# Reading a minibinder interface, one variant at a time

The target was a pyridoxamine 5'-phosphate oxidase family protein from Actinomadura nitritigenes, possibly a single domain of it.

Target sequence: MTTGLQILDTDACLTLLRSVAVGRIAWATDDGTASILPVNFILDGTTLVFTTAPGSKTDAIQARRPLTLEADDLEPALRTAWSVIATGPAEIVTDPAEIQRLKTLPLAPWVSSPKPFFVRLTPEKITGRRIPLHPGGVTTEHIDPGGEPT

Starting minibinder, 68 residues: DKEEEKEAYKKEIEIIIKKIMELIKTLIENSKNADGGDGFVAAINEKLAYKIKYLIELLVEAIEKYMQ

A model of the two together, with the target as the first chain:
């Protein structure tokens, strides 16, 4: 009778990724730690596209390190949430025709950068988990006005 | 207690419906505020539509649990 995490299939994961605009890109650094930064992204077909400025993310791409994108959403009043993680190779988009097409898509840089460029992550592994609905505040407890469930 | 669970799911149904209505209102307001550059408004509304779709899936789940 455990209301544990529900494992999502790939189609559910992709659908959820379309519902949010911000995720996190993670990669391994040379010193054995992980770096993580927020990005605006879209799902273009089955690939993930985001903009970035030159820096350590582009170094990881050029070194052919895998990138991981994570996105999530929380419904606090319903005590439900989901998380999707997509991992795969990433490439800097250099084809001028693709760059022109991507410019018509609604990608806003998360941070101000004078020279953003496009990165395409092709997921080879997509996993997702959801905390399903369960009875909220099910007890006879009284909750103060600041934390009252509705 | 089964009766308490039912009441909790009823409250969740009400919350989900309210959230859906709020997103629909935002979607309509976004469409009225478009002044050119409709690509950005369309993309924002598309994300809202996928969020509404997910909330409808939650609503179906809550109703099913309420009826059990």
């Amino acid at each position: 009778m455990t209301t544990g995490l529900q494992i999502l299939d790939t189609d559910a994961c992709l659908t959820l990724l379309r519902s949010v605009a911000v995720g996190r890109i993670a990669w391994a650094t040379d010193d054995g730690t992980a770096s993580i930064l927020p990005v605006n992204f879209i799902l273009d077909g089955t690939t993930l596209v985001f903009t970035t400025a030159p820096g350590s993310k582009t170094d990881a791409i050029q070194a052919r390190r895998p990138l991981t994108l994570e996105a999530d959403d929380l419904e606090p009043a319903l005590r439900t949430a989901w998380s999707v993680i997509a991992t795969g190779p990433a490439e800097i988009v250099t084809d001028p025709a693709e760059i022109q097409r991507l410019k018509t898509l609604p990608l806003a840089p998360w941070v101000s950068s004078p020279k953003p460029f496009f990165v395409r992550l092709t997921p080879e592994k997509i996993t997702g988990r959801r905390i399903p609905l369960h009875p909220g505040g099910v007890t006879t407890e009284h909750i103060d006005p600041g934390g009252e469930p509705t | 207690d089964k009766e308490e669970e039912k009441e909790a799911y009823k409250k969740e149904i009400e919350i989900i419906i309210k959230k859906i209505m709020e997103l629909i209102k935002t979607l309509i307001e976004n469409s009225k505020n478009a002044d050119g550059g409709d690509g950005f408004v369309a993309a924002i509304n598309e994300k809202l539509a996928y969020k509404i779709k997910y909330l409808i899936e939650l609503l179906v789940e809550a109703i099913e649990k309420y009826m059990q």

The site combined a target helix (Thr15 to Ser19), strands bearing Asp73, Glu75, Trp82 and Arg130, and loops presenting Leu78, Pro106, Leu133 and Pro135. The binder met it with two helices. All structures were computer models, and the effects on binding were predicted from them rather than measured.

## 1. p.Glu5Tyr and p.Lys47Leu

Together, these mutations were predicted to be neutral for binding and were not kept. In helix 1, Tyr5 rested on target Pro135 as glutamate had. In helix 2, Leu47 traded lysine's hydrogen bond to the target Val20 backbone for packing across Ser19, Val20 and Ala21. Binder Glu61 lost its hydrogen bond to the target Leu133 backbone.

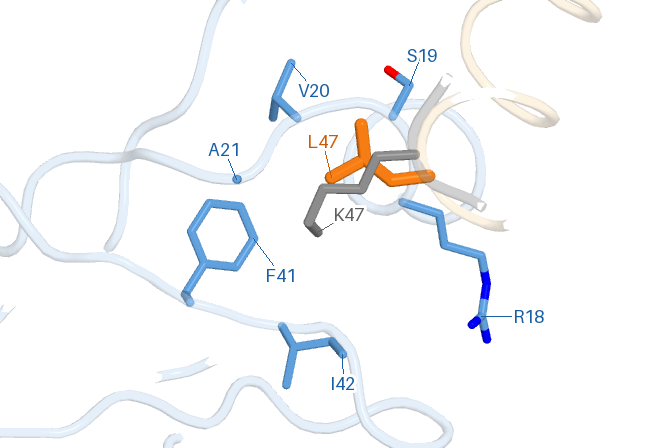
p.Lys47Leu beside target Ser19, Val20 and Ala21, with the old side chain gray, the new one orange and target residues blue. Here and below, any dashes link polar atoms that lie close in one sampled model; the discussion ignores those that don't recur across predictions.

## 2. p.Glu61Trp

Relative to the starting design, p.Glu61Trp was likely detrimental to binding. Glu61, in helix 2, had formed a salt bridge with target Arg130, hydrogen-bonded to the Leu133 backbone and lain against Leu133. Of these, tryptophan kept only the packing, suggesting that bulk could not replace the carboxylate.

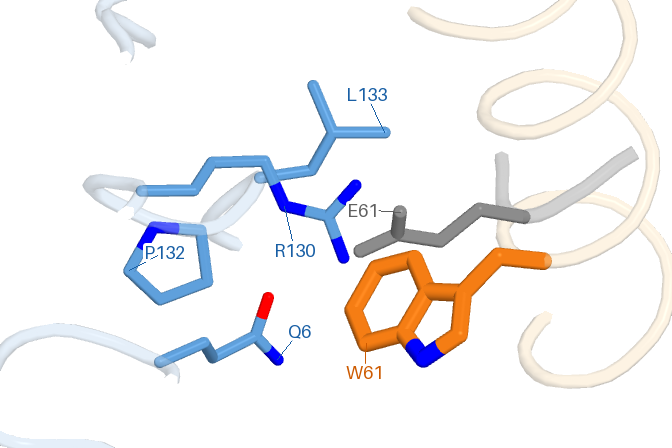
p.Glu61Trp near target Arg130, Pro132 and Leu133.

## 3. p.Tyr50Ala and p.Lys51Glu

In silico, affinity declined sharply, and no reliable complex emerged. In helix 2, Tyr50 had covered target Thr15, Arg18 and Ser19, while Lys51 had paired with Asp73 and Glu75. Losing the ring and facing acids with an acid were both plausible causes.

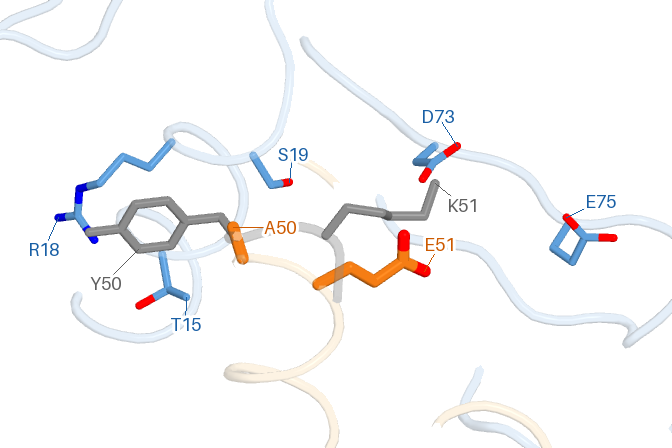
p.Tyr50Ala and p.Lys51Glu with target Thr15, Arg18, Ser19, Asp73 and Glu75.

## 4. p.Tyr54Pro

With p.Tyr54Pro, affinity was expected to fall steeply, and the binder could not be placed with confidence. Tyr54 had sat against target Leu16, Trp82 and Arg130. Proline removed that broad aromatic surface and, lacking a backbone NH, may also have distorted helix 2.

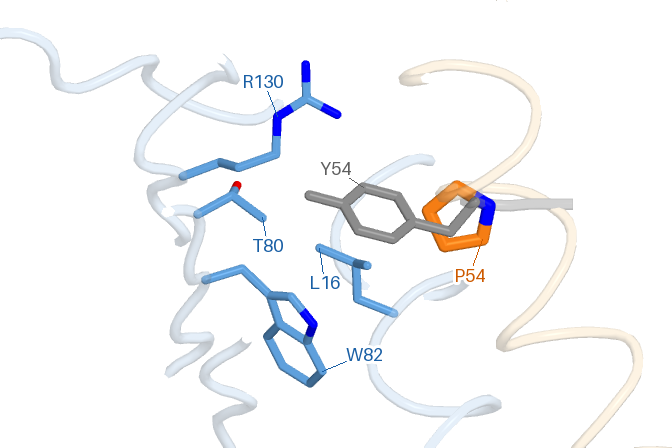
p.Tyr54Pro facing target Leu16, Trp82 and Arg130.

## 5. p.Ala8Ser and p.Asp35Ser

In this model, the pair appeared to leave the binder better at binding, and it became the best design so far. In helix 1, Ala8 had simply touched target Pro135, whereas Ser8 hydrogen-bonded to the Gly136 backbone. A small hydroxyl plausibly suited this exposed loop. Binder loop residue 35 had no lasting target contact in either form, although its contribution was not tested separately.

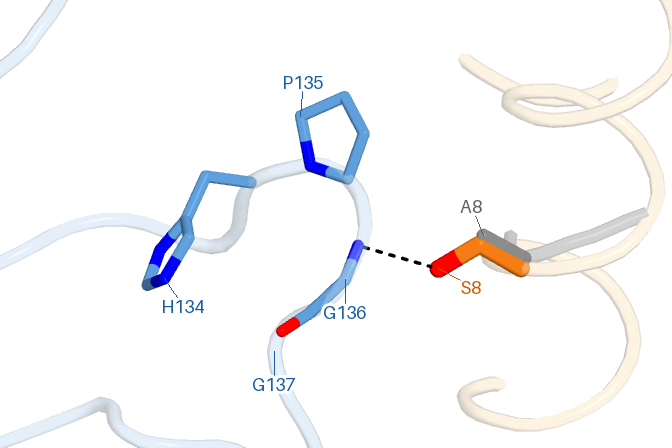
p.Ala8Ser beside the target loop from His134 to Gly137.

## 6. p.Glu61Val

This variant's predicted affinity seemed far lower than that of the best design so far. Valine held no stable target contact, giving up glutamate's interactions with Arg130 and Leu133. Short and uncharged, it apparently could not even supply the packing that tryptophan had retained.

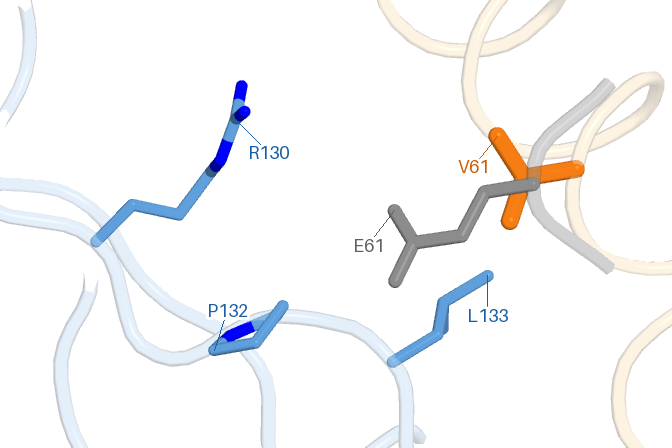
p.Glu61Val opposite target Arg130 and Leu133.

## 7. p.Tyr50Trp

Applied to this binder, p.Tyr50Trp was predicted to be neutral and was not kept. Tryptophan covered the same target residues as tyrosine, Thr15, Arg18 and Ser19, while binder Phe40 lost touch with target Pro106. The larger ring evidently fitted but added little.

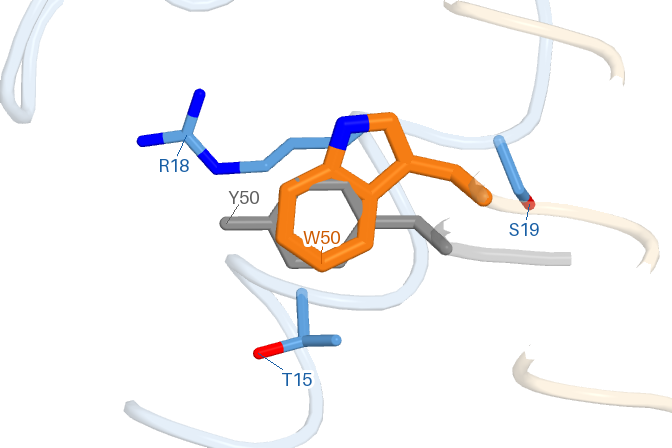
p.Tyr50Trp against target Thr15, Arg18 and Ser19.

## 8. p.Ser8Arg, p.Ile15Val and p.Tyr50Trp

This combination was likely detrimental to modelled binding. Arg8 lay on target Pro135 without serine's hydrogen bond to Gly136. In helix 1, Val15 reached only target Leu78, whereas isoleucine had also reached Ala77 and Val138. Binder Glu12 and Glu61 lost hydrogen bonds to the target backbone as well. Trp50 kept its contacts and had been neutral alone, so suspicion fell on the other mutations.

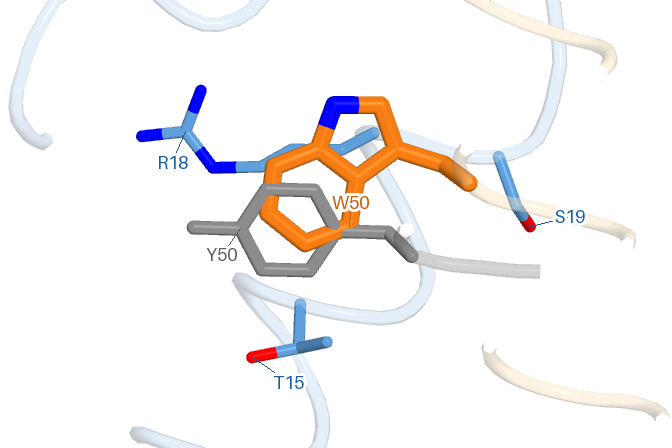
p.Tyr50Trp, one mutation of this variant, with target Thr15, Arg18 and Ser19.

## 9. p.Lys19Arg

In silico, affinity was on par with the best design so far, which stayed unchanged. Arginine preserved the salt bridge from helix 1 to target Glu75, though not lysine's packing against it. Either positive side chain seemed to serve.

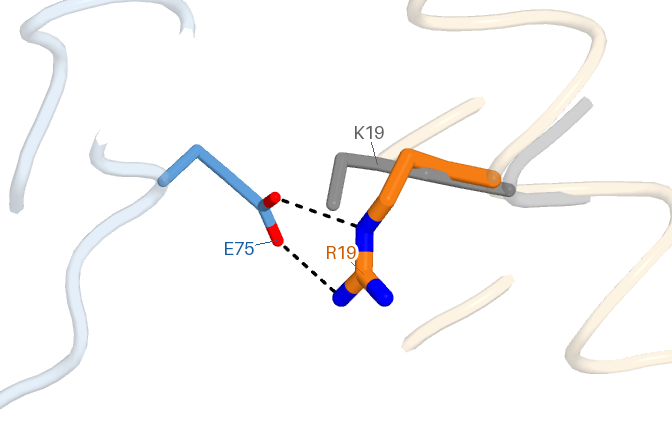
p.Lys19Arg next to target Glu75.

## 10. p.Lys19Phe and p.Ala62Val

With this pair, affinity was expected to drop greatly. Phe19 touched target Glu75 and Leu78 but could form no salt bridge. In helix 2, Ala62 had grazed target Leu133, and valine made no lasting contact. The binder settled differently: Tyr54 gained a hydrogen bond to target Arg130, but Glu12 and Ile16 left Leu78, and Glu12 lost its bond to the Gly137 backbone. The missing charge may have contributed.

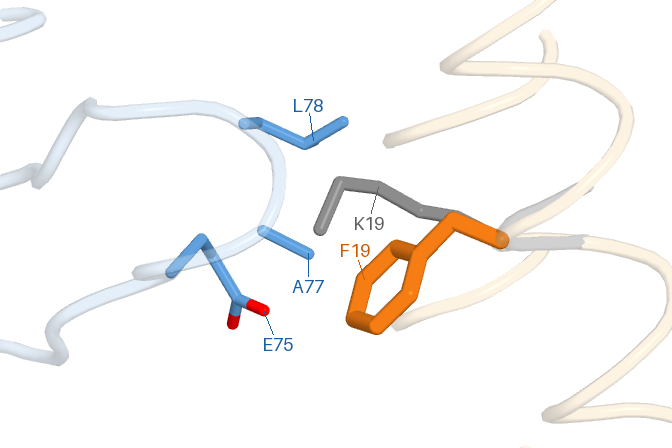
p.Lys19Phe near target Glu75, Ala77 and Leu78, with the old binder overlaid on the new pose.

## 11. p.Ser8Phe, p.Lys19Arg and p.Lys51Tyr

In this model, these mutations left the binder much worse at binding, with no dependable placement. Arg19 had been tolerated alone. The likelier causes were Phe8, which replaced the hydroxyl bonded to target Gly136, and Tyr51, which removed the charge paired with Asp73 and Glu75.

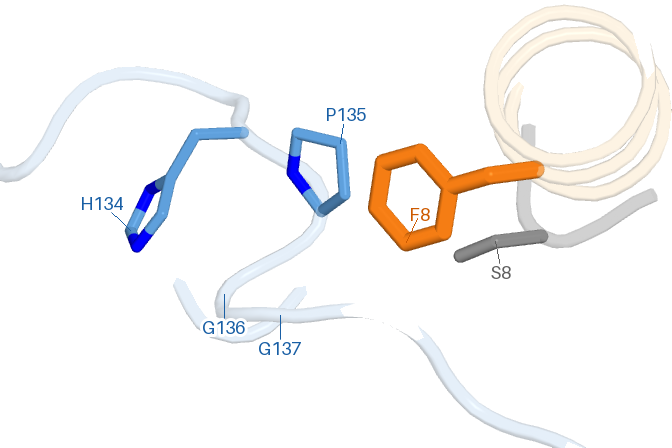
p.Ser8Phe beside target His134, Pro135, Gly136 and Gly137.

## 12. p.Ala43Ile, p.Leu55Arg and p.Leu58Trp

Predicted affinity seemed far lower, and no convincing complex formed. In helix 2, Ala43 had contacted target Pro106, Leu55 had brushed Glu75, and Leu58 had leaned on Leu133. Each replacement was larger, so crowding was plausible, but no single mutation could be blamed.

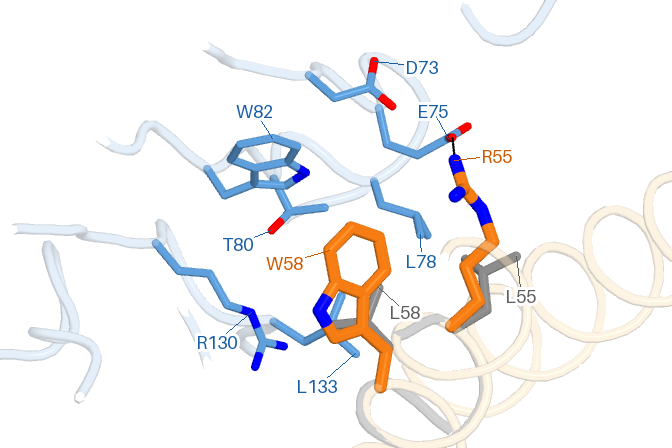
p.Leu55Arg and p.Leu58Trp with target Asp73, Glu75, Leu78, Arg130 and Leu133.

## 13. p.Tyr54Phe and p.Glu61Asp

These mutations were predicted to be strongly detrimental, leaving the binder's position uncertain. Phenylalanine removed the hydroxyl from the ring facing target Leu16, Trp82 and Arg130. Aspartate kept the charge of Glu61 but shortened its reach toward Arg130 and Leu133. Either conservative change might have mattered.

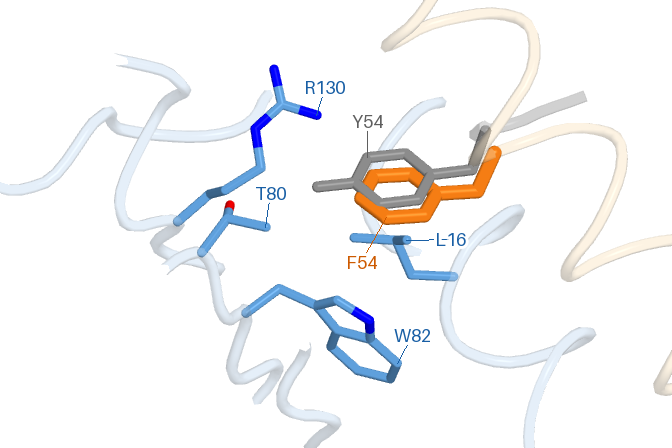
p.Tyr54Phe facing target Leu16, Trp82 and Arg130.

## 14. p.Leu58Phe

Relative to the best design so far, p.Leu58Phe was likely very detrimental to binding, and modelling found no trustworthy arrangement. Leucine had nestled against target Leu133. Phenylalanine was also hydrophobic, so its larger, rigid shape was the probable difficulty, consistent with the variant containing Trp58.

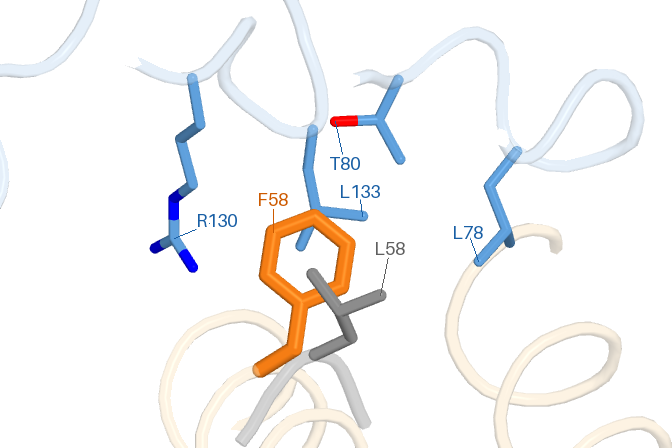
p.Leu58Phe among target Leu78, Thr80, Arg130 and Leu133.

## 15. p.Ile15Glu and p.Glu61Ala

In silico, affinity declined severely, and the complex was not reliably defined. Glu15 put a charge where isoleucine had met the nonpolar target residues Ala77, Leu78 and Val138. Ala61 removed the partner of target Arg130. Either could have been costly.

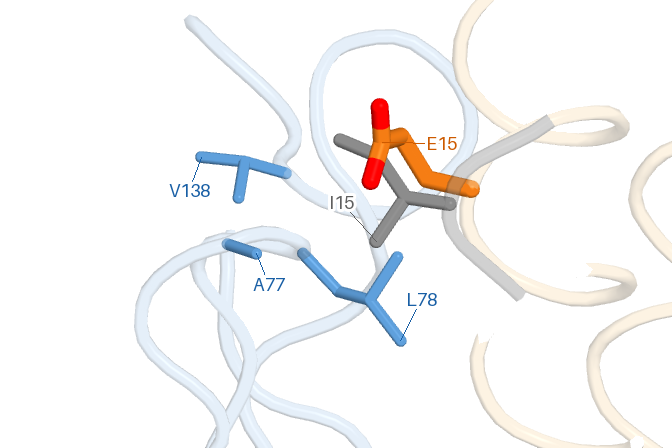
p.Ile15Glu near target Ala77, Leu78 and Val138.

## 16. p.Lys47Pro

With p.Lys47Pro, affinity was expected to rise, making this the best design so far. Proline gave up the hydrogen bond to target Val20 and packed against Ser19, Val20 and Ala21. Binder Glu46 gained a salt bridge to target Arg18, while the Phe40–Pro106 and Tyr50–Thr15 contacts and Glu61's backbone hydrogen bond disappeared.

Leu47 had touched the same residues in a neutral variant, so packing alone did not explain the gain. Proline may have reshaped helix 2 favorably.

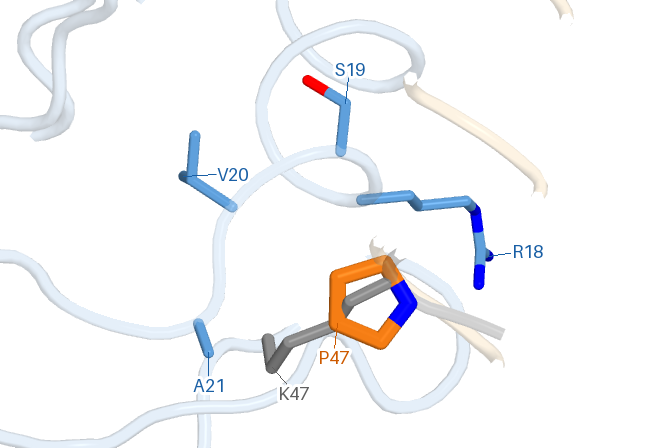
p.Lys47Pro beside target Arg18, Ser19, Val20 and Ala21, with the old binder overlaid on the new pose.

## 17. p.Glu12Gln, p.Ala34Asp and p.Leu55Tyr

In this model, these mutations appeared to improve binding, and all were carried forward. In helix 1, Gln12 kept glutamate's packing on target Leu78 and Val138 and added a hydrogen bond to the His134 backbone. Tyr55 lay against target Glu75 and hydrogen-bonded to it, where leucine had scarcely reached. Binder loop residue 34 remained without stable target contact.

Binder Glu61 regained its backbone hydrogen bond and Tyr9 reached target Leu133, while the Glu46–Arg18 and Lys51–Glu75 salt bridges and the Ile15–Ala77 contact were lost. The new hydrogen bonds plausibly helped, but no mutation was isolated.

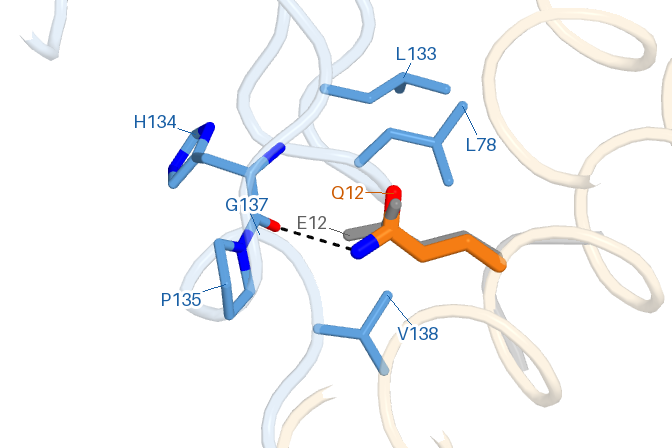
p.Glu12Gln with target Leu78, His134 and Val138.

## 18. p.Tyr50His

Predicted affinity seemed about the same as that of the best design so far, so tyrosine stayed. Histidine lay against target Arg18 and Ser19 just as tyrosine had, suggesting that a smaller ring sufficed.

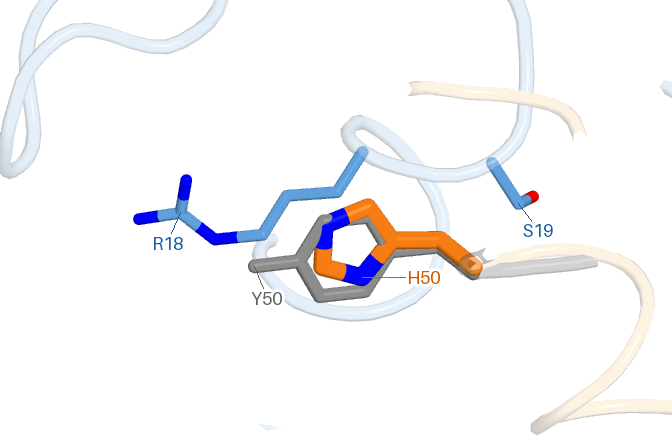
p.Tyr50His against target Arg18 and Ser19.

## The final design and the target's preferences

Variant 17 was the overall best, carrying p.Ala8Ser, p.Glu12Gln, p.Ala34Asp, p.Asp35Ser, p.Lys47Pro and p.Leu55Tyr. It was predicted to bind far better than the start, with a confidently modelled interface.

Final sequence: DKEEEKESYKKQIEIIIKKIMELIKTLIENSKNDSGGDGFVAAINEPLAYKIKYYIELLVEAIEKYMQ

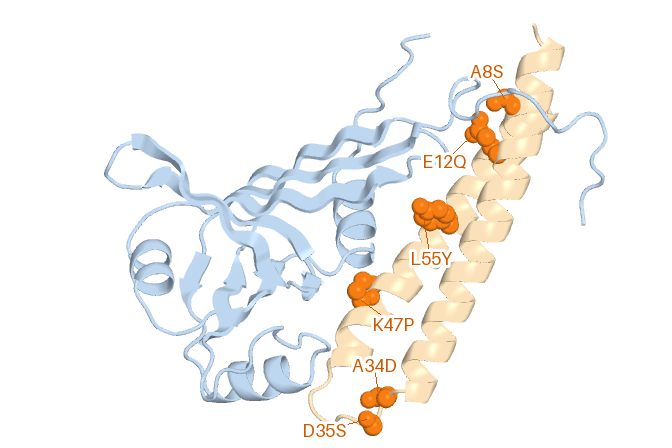
The final complex, with the target pale blue, the binder pale orange and side chains differing from the start as orange spheres.

On binder helix 1, the predictions favored small, polar Ser8 and the amide of Gln12 against the target backbone, at Pro135 and His134 in the final model, though both arrived with other mutations. Hydrophobic Ile15 and Ile16 covered target Leu78, and either lysine or arginine at 19 matched Glu75.

On helix 2, they favored proline at 47 against target Ser19 to Ala21, and accepted tyrosine, tryptophan or histidine at 50. The best design placed Lys51 by target Asp73, Tyr55 by Glu75, Tyr54 against Leu16, Trp82 and Arg130, and Leu58 against Leu133. Position 61 seemed to need glutamate to reach Arg130.

Single mutations argued against proline at 54, phenylalanine at 58, and tryptophan or valine at 61. With less certainty, combined mutations argued against bulk at 8, a smaller or charged residue at 15, and removing the positive charge at 19 or 51.